# Side-chain replacements in a minibinder against phosphoheptose isomerase

A tryptophan on a loop of phosphoheptose isomerase is the landmark of this binding site. Its broad indole ring shares the surface with acidic loop residues, an arginine and several small nonpolar side chains. Facing them is a helical minibinder of 76 residues.

Target sequence: MLTKEEIAKEVAQSLEEKGLTIVDKDFERPWGGFYRIADSDLPKFLDIYYQGVELPEYARTMNASPKILVVEPWKRLSWQVHERRSEVWRVVRGPIAVYQSPTDEQPEDPKSYIKDEVVTLPQGTRHRLVGEDDWGVVAEIWVHTDPSNPSNEDDIRRIQDDFGR

Starting binder sequence: MLDEVRERLLRRAGDSPDARARVEKAFRRARASPEPERAQARDASRRLGFRYARPGLSPEEAAVRDDAKEILEELR

In silico complex, binder last:
Amino acid sequence: MLTKEEIAKEVAQSLEEKGLTIVDKDFERPWGGFYRIADSDLPKFLDIYYQGVELPEYARTMNASPKILVVEPWKRLSWQVHERRSEVWRVVRGPIAVYQSPTDEQPEDPKSYIKDEVVTLPQGTRHRLVGEDDWGVVAEIWVHTDPSNPSNEDDIRRIQDDFGR
Amino acid sequence: MLDEVRERLLRRAGDSPDARARVEKAFRRARASPEPERAQARDASRRLGFRYARPGLSPEEAAVRDDAKEILEELR
Repeated sequence: MLTKEEIAKEVAQSLEEKGLTIVDKDFERPWGGFYRIADSDLPKFLDIYYQGVELPEYARTMNASPKILVVEPWKRLSWQVHERRSEVWRVVRGPIAVYQSPTDEQPEDPKSYIKDEVVTLPQGTRHRLVGEDDWGVVAEIWVHTDPSNPSNEDDIRRIQDDFGR
Repeated sequence: MLDEVRERLLRRAGDSPDARARVEKAFRRARASPEPERAQARDASRRLGFRYARPGLSPEEAAVRDDAKEILEELR
């Protein structure tokens, strides 16, 4: 199994080979890390990762911000919700698992997703990404509810977090 | 194979009624599948891995989680 440094390097190389501009990253997260892609690359990002996916028109017209998530085996992101965005995920490297609920109560079991499957998370949906038995990689778009007041990394209520954040 | 994996995980659950019930539930769900026993054992072990991917586990729950992860590697 690759180390966190090795998977982060492979993912970054893949993004660069595809002509995508990385504008931020954070691999100090205890569950893995992320790369933020330039918003100006959104059309290219969608063409690469969301080919054939039904998306609302406003997501295609720059109301969205692209990101790549990397999750360590058997680690979990927080059980969380966002006020100013919805999210659409596409599995780049699976399997991964997802908890989701319209309420703060986390379901007993997550659902597993494999490469190319889509997870749609309307605004207000509580959700949690979970790594399975190998590194998971997920393409994510943040679909901002108000483009004049876009969501950001601080737009999060962590209902439960394994890491005390 | 399936019963052996189930018994192995029950041994880790020890006398904890909650941990034992969780193991039994995972295997009952896995048996409902038409898949071969190897896939059923992997499914039950995956469910226990997810269930116990949280902090604050009892010693029995942690033992089940750790052995479930080991089983998944063994059955890769």

All structures here, and all gains, losses and neutral effects, are computed estimates rather than measurements.

In the starting model, basic residues on the binder's second and third helices pair with target E108, D109, E132 and D133, while binder F50, K69 and L72 gather around target W74. Each mutant is made from, and compared with, the parent, meaning the best design up to that point. Both chains begin with an arginine at position 76, so its owner is always specified.

## A53S

Replacing A53, in the loop after the binder's third helix, with serine weakens the modelled interaction. The alanine rests against target R76 and forms a backbone hydrogen bond to it. Serine adds a hydroxyl that may be costly to shield from water here, but the mutant cannot be placed reliably on the target, so this is an inference. The parent keeps A53.

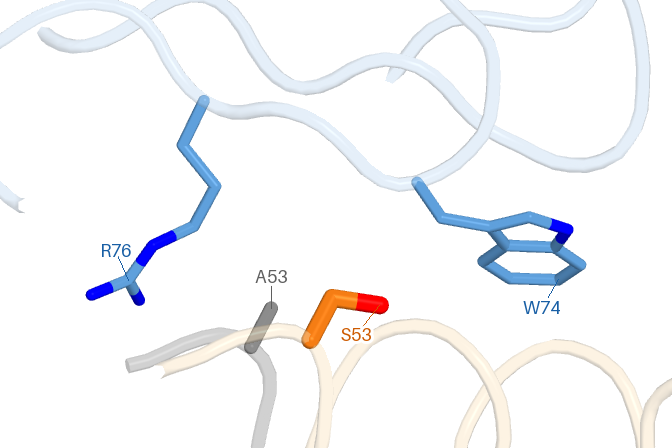
Binder A53S, with the old side chain in gray, the new one in orange and target W74 and R76 in blue. Here and below, any dashes link polar atoms that lie close in one sampled model; the text goes by what most predictions agree on, which may be fewer bonds.

## R46K/R47Y

The predicted effect of R46K/R47Y, in the binder's third helix, is negative. In the parent, R46 forms a salt bridge with target E132 and a hydrogen bond with target S112, while R47 pairs with target D109. Lysine offers less reach and tyrosine no charge. With no dependable model of the complex and two replacements at once, the loss cannot be assigned to either, and neither is kept.

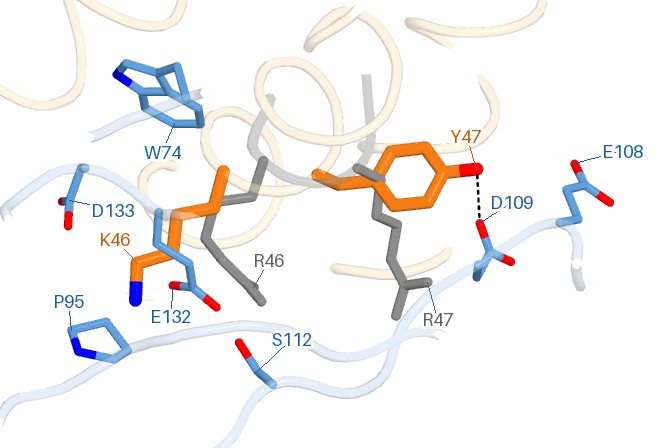
Binder R46K/R47Y with target residues including D109, S112 and E132.

## P55Y

With P55Y in the binder's loop, the modelled interaction gets weaker. P55 lies against target D162, and its ring restricts the backbone. Tyrosine could loosen the loop or crowd the contact, although the mutant's placement is too uncertain to tell. Proline stays.

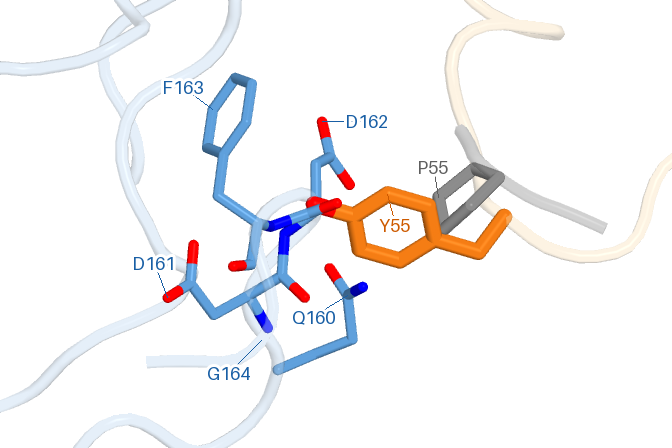
Binder P55Y laid onto the parent's pose, beside target Q160 through G164.

## R42P

R42P, in the binder's third helix, has a negative predicted effect and is set aside. The arginine forms a salt bridge with target D133. Proline removes that charge and lacks the backbone amide hydrogen used in helical hydrogen bonding. Either could matter, and no convincing bound arrangement emerges to separate them.

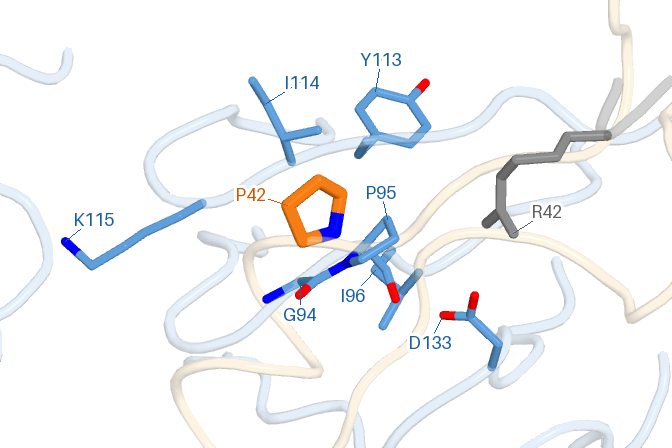
Binder R42P superimposed on the parent's pose, with target residues including P95, K115 and D133.

## R22K

The modelled interaction weakens when R22, in the binder's second helix, becomes lysine. R22 pairs with target E108. Since lysine preserves the charge, arginine's length or forked hydrogen-bonding group may be what counts, though the mutant's contacts are unresolved. The parent is unchanged.

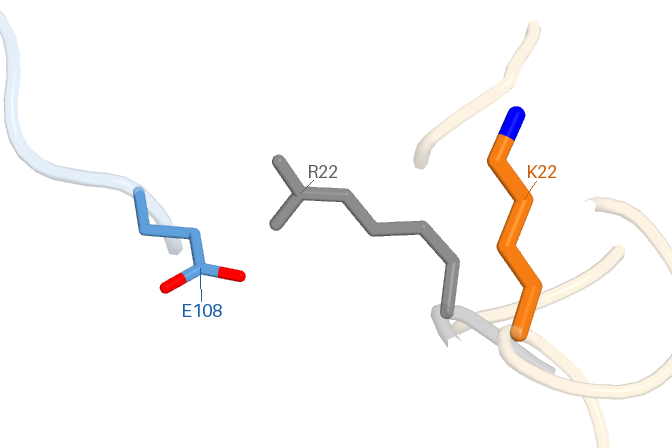
Binder R22K beside target E108.

## K25I/A53E

Combining K25I in the binder's second helix with A53E in its loop gives a negative predicted effect. Isoleucine cannot reproduce the salt bridge from K25 to target E108. Glutamate might in principle pair with target R76, but it is much larger than the alanine lying there. The mutant has no trustworthy pose, the two effects cannot be separated, and both replacements are dropped.

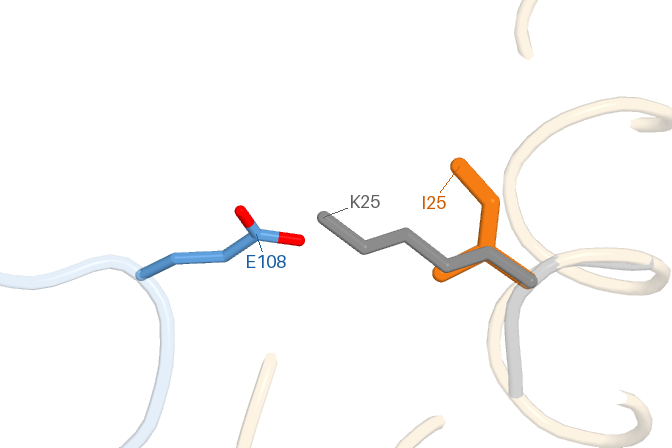
Binder K25I laid onto the parent's pose near target E108.

## P55S

Serine in place of binder P55 makes the modelled interaction weaker. The fate of the contact with target D162 is unknown, because the mutant's position is uncertain. As both a small and a large replacement lose ground, proline's ring and its restraint on the loop seem more important than size alone. P55 is retained.

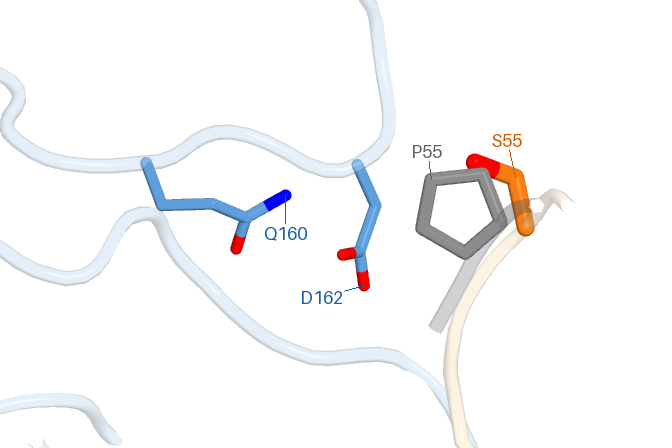
Binder P55S with target Q160 and D162.

## R29K

R29K, in the binder's second helix, strengthens the modelled interaction. Arginine pairs with target D109 alone, whereas lysine forms salt bridges with both E108 and D109. Its compact charged tip may sit more easily between these neighbouring carboxylates. The same exchange is unfavorable at binder position 22, which suggests that local geometry decides between the two basic residues. This mutant becomes the parent.

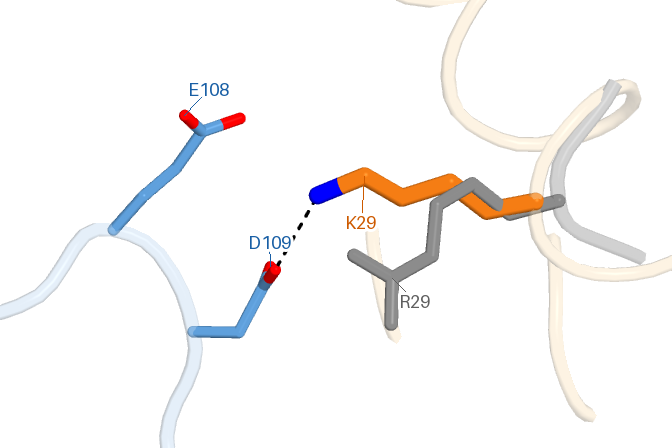
Binder R29K with target E108 and D109.

## K25Y

For K25Y, one helical turn from binder K29, the predicted effect is negative. Tyrosine lies against target E108 and D109 and hydrogen-bonds to D109, but gives up lysine's salt bridge to E108. Binder K29 also loses its salt bridges, and binder R76 its hydrogen bond to the backbone of target D133. A neutral ring appears to be a poor trade for charge pairing on this acidic loop, and K25 stays.

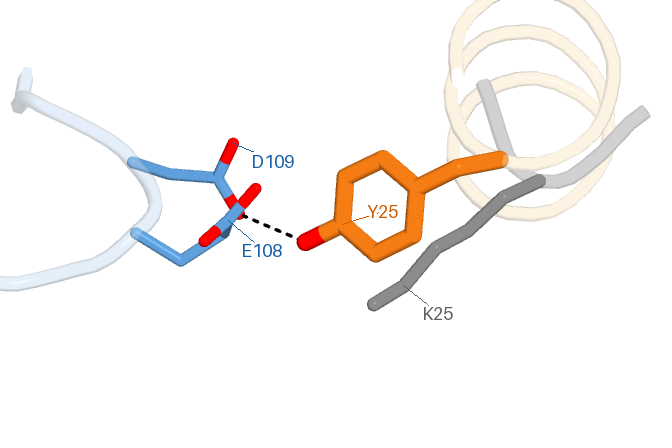
Binder K25Y beside target E108 and D109.

## R76A

Trimming the binder's terminal R76 to alanine weakens the modelled interaction. The arginine donates a hydrogen bond to the backbone of target D133, while alanine makes no lasting contact. Losing that bond, or simply a positive charge near an acidic surface, may account for the result. The replacement is not kept.

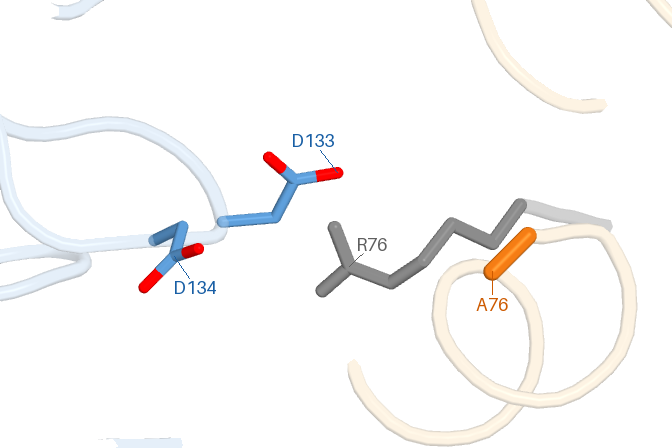
Binder R76A with target D133 and D134.

## P55Y in the R29K background

On the parent carrying K29, P55Y makes the modelled interaction far weaker. The proline that meets target D162 is again removed, and again the binder cannot be positioned with confidence. The gain in the second helix evidently does not make this loop tolerant of tyrosine, so the parent stands.

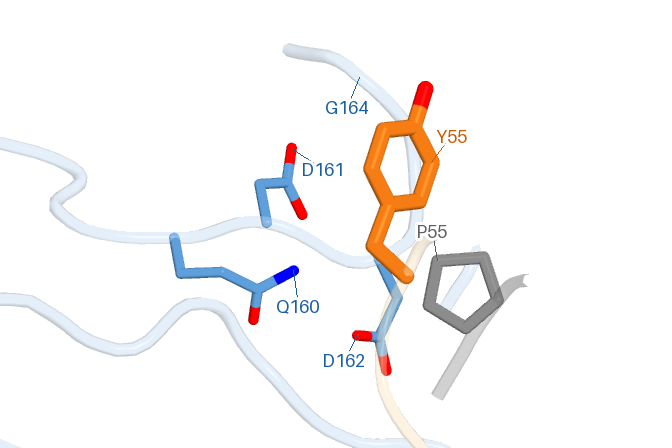
Binder P55Y with target Q160, D161, D162 and G164.

## K69R

A negative predicted effect follows from K69R in the binder's fourth helix. K69 lies against target W74, a contact suited to lysine's flexible hydrocarbon stem. Arginine keeps the charge but ends in a wider group that may fit less well. No reliable complex is available to confirm this, and lysine remains.

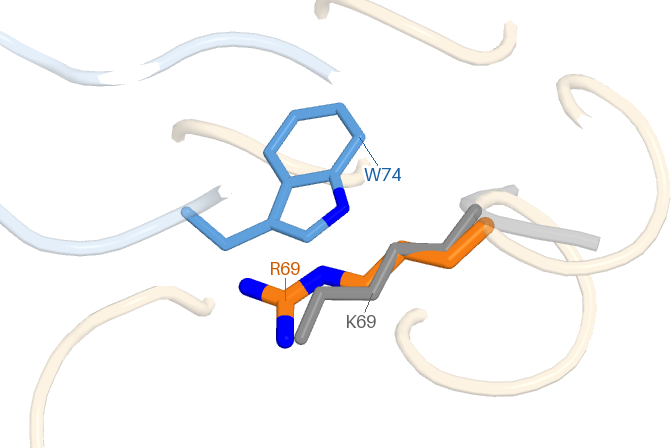
Binder K69R beside target W74.

## F50V

F50V, in the binder's third helix, makes the modelled interaction far stronger. Phenylalanine touches target W74, A97, P110, V130 and E132, and of these valine keeps A97, P110 and E132. Elsewhere, binder A53 now reaches target W74 and binder K25 gains a salt bridge to target D109. The bridges from binder K29 to target E108 and from binder R47 to target D109 disappear.

One reading is that the aromatic ring is too bulky, and that valine lets the surrounding interface settle. A side chain that touches many neighbours does not necessarily fit them well. V50 is carried forward.

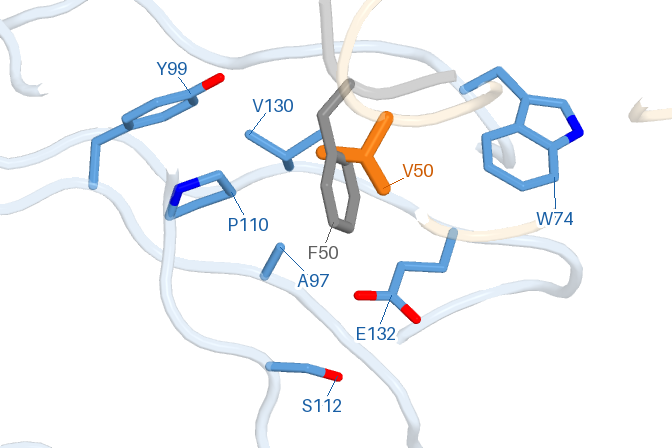
Binder F50V with target residues including W74, A97, P110, V130 and E132.

## L72V/R76K

Together, L72V in the binder's fourth helix and R76K at its terminus have a positive predicted effect. Valine preserves leucine's contact with target W74 and adds one with target D133. Binder R76 only grazes D133 in this parent, and the lysine keeps its charge without finding a steady partner. Binder V50 meanwhile gains contact with target W74 and loses target P110. A closer fit around the tryptophan is plausible, but neither replacement is tested alone. Both enter the parent.

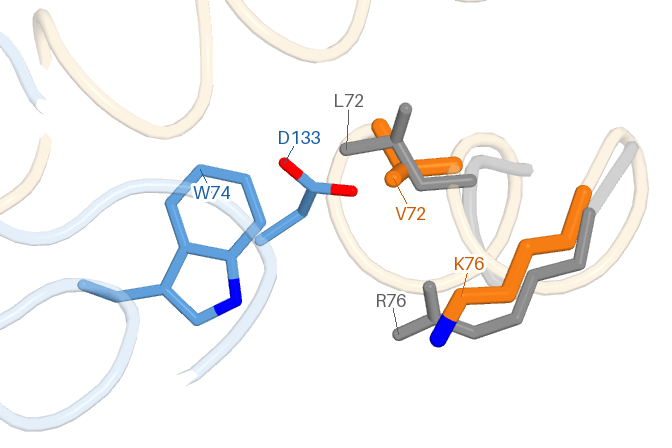
Binder L72V/R76K with target W74 and D133.

## R51H

The modelled interaction gets stronger with R51H in the binder's third helix. R51 pairs with target E108 in the starting design, but in this parent it only brushes E108 and D109. Histidine makes similarly faint contact with target Y99 and E108, so the contacts do not explain the gain. H51 is adopted.

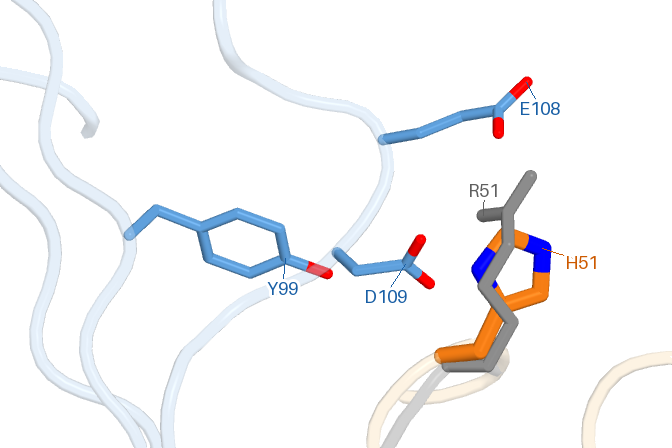
Binder R51H with target Y99, E108 and D109.

## G49D/A53I

The predicted effect of G49D/A53I, in the binder's third helix and the following loop, is strongly negative. G49 lies at the very edge of contact with target W74, and A53 nestles against target W74 and R76. Both replacements add bulk, and aspartate also brings charge near the indole. Crowding is a reasonable guess, but the mutant has no credible bound arrangement and neither change can be singled out. Both are discarded.

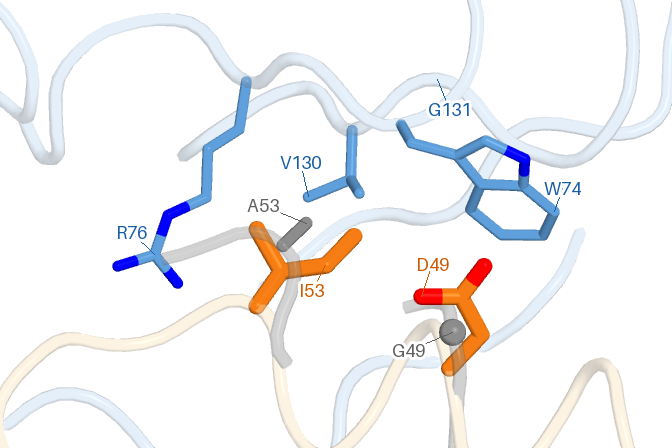
Binder G49D/A53I with target W74, R76, V130 and G131.

## D67E

D67E, in the binder's fourth helix, leaves the modelled interaction essentially unchanged. Neither aspartate nor glutamate makes persistent contact with the target, and the charge is the same, which is consistent with a neutral result. The parent keeps D67.

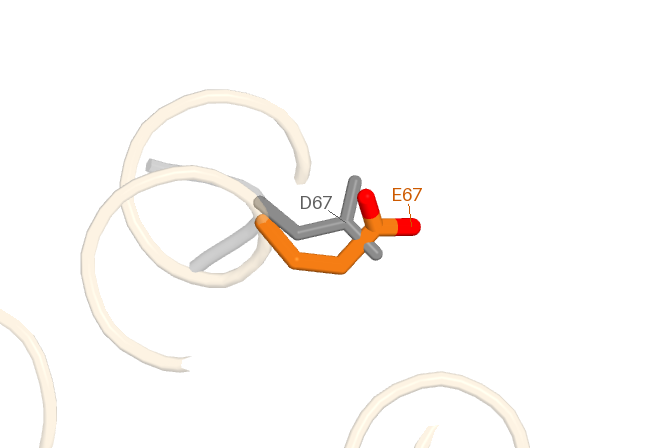
Binder D67E, with no target residue close enough to be drawn.

## V50I/K69E

Pairing V50I in the binder's third helix with K69E in its fourth weakens the modelled interaction. In this parent V50 contacts target W74 and E132, whereas isoleucine contacts target A97, P110 and E132 and leaves the tryptophan. Binder E69 still lies against W74, as lysine does, but reverses the charge facing a largely acidic site. Either the shifted packing or the charge could be responsible, and neither replacement is kept.

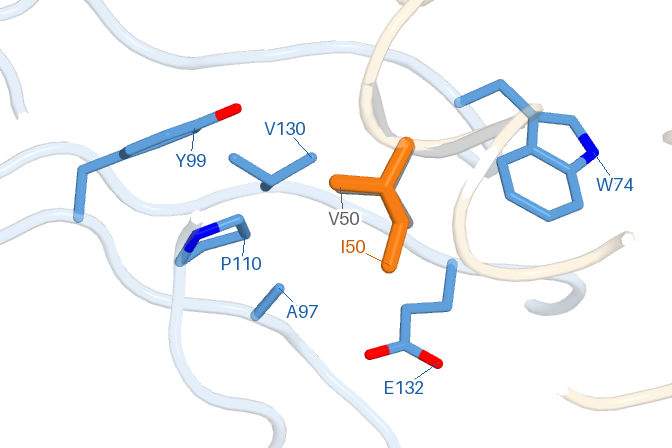
Binder V50I with target residues including W74, A97, P110 and E132.

## R29K/F50V/R51H/L72V/R76K

The best design of the series carries these five replacements. Its modelled interaction is far stronger than that of the starting design, and its interface is predicted with confidence.

Final binder sequence: MLDEVRERLLRRAGDSPDARARVEKAFRKARASPEPERAQARDASRRLGVHYARPGLSPEEAAVRDDAKEIVEELK

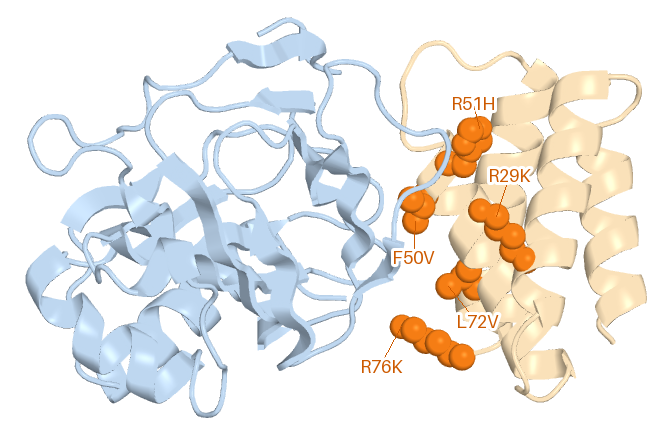
The whole final complex, with the target in pale blue, the binder in pale orange and the side chains that differ from the start as orange spheres.

## What this target wants from a binder

The predictions favor positive charge opposite the target's acidic loops. Binder R22, K25 and K29 engage the loop bearing target E108 and D109, while binder R42 and R46 pair with target D133 and E132, respectively. The choice of basic residue matters, with arginine preferred at binder position 22 and lysine at 29.

Around target W74, the models favor compact nonpolar side chains at binder positions 50, 53 and 72, together with lysine at 69. Valine in place of phenylalanine at 50 gives the largest predicted gain, whereas V72 is supported only in combination with K76. In the binder's loop, A53 also meets target R76, and P55 meets target D162. Histidine is preferred to arginine at binder position 51, for no evident structural reason.

The predictions argue against removing the basic side chains that pair with the acidic loops, placing proline at binder position 42, replacing P55, or enlarging A53. At binder position 50, they favor valine's modest size over an aromatic ring.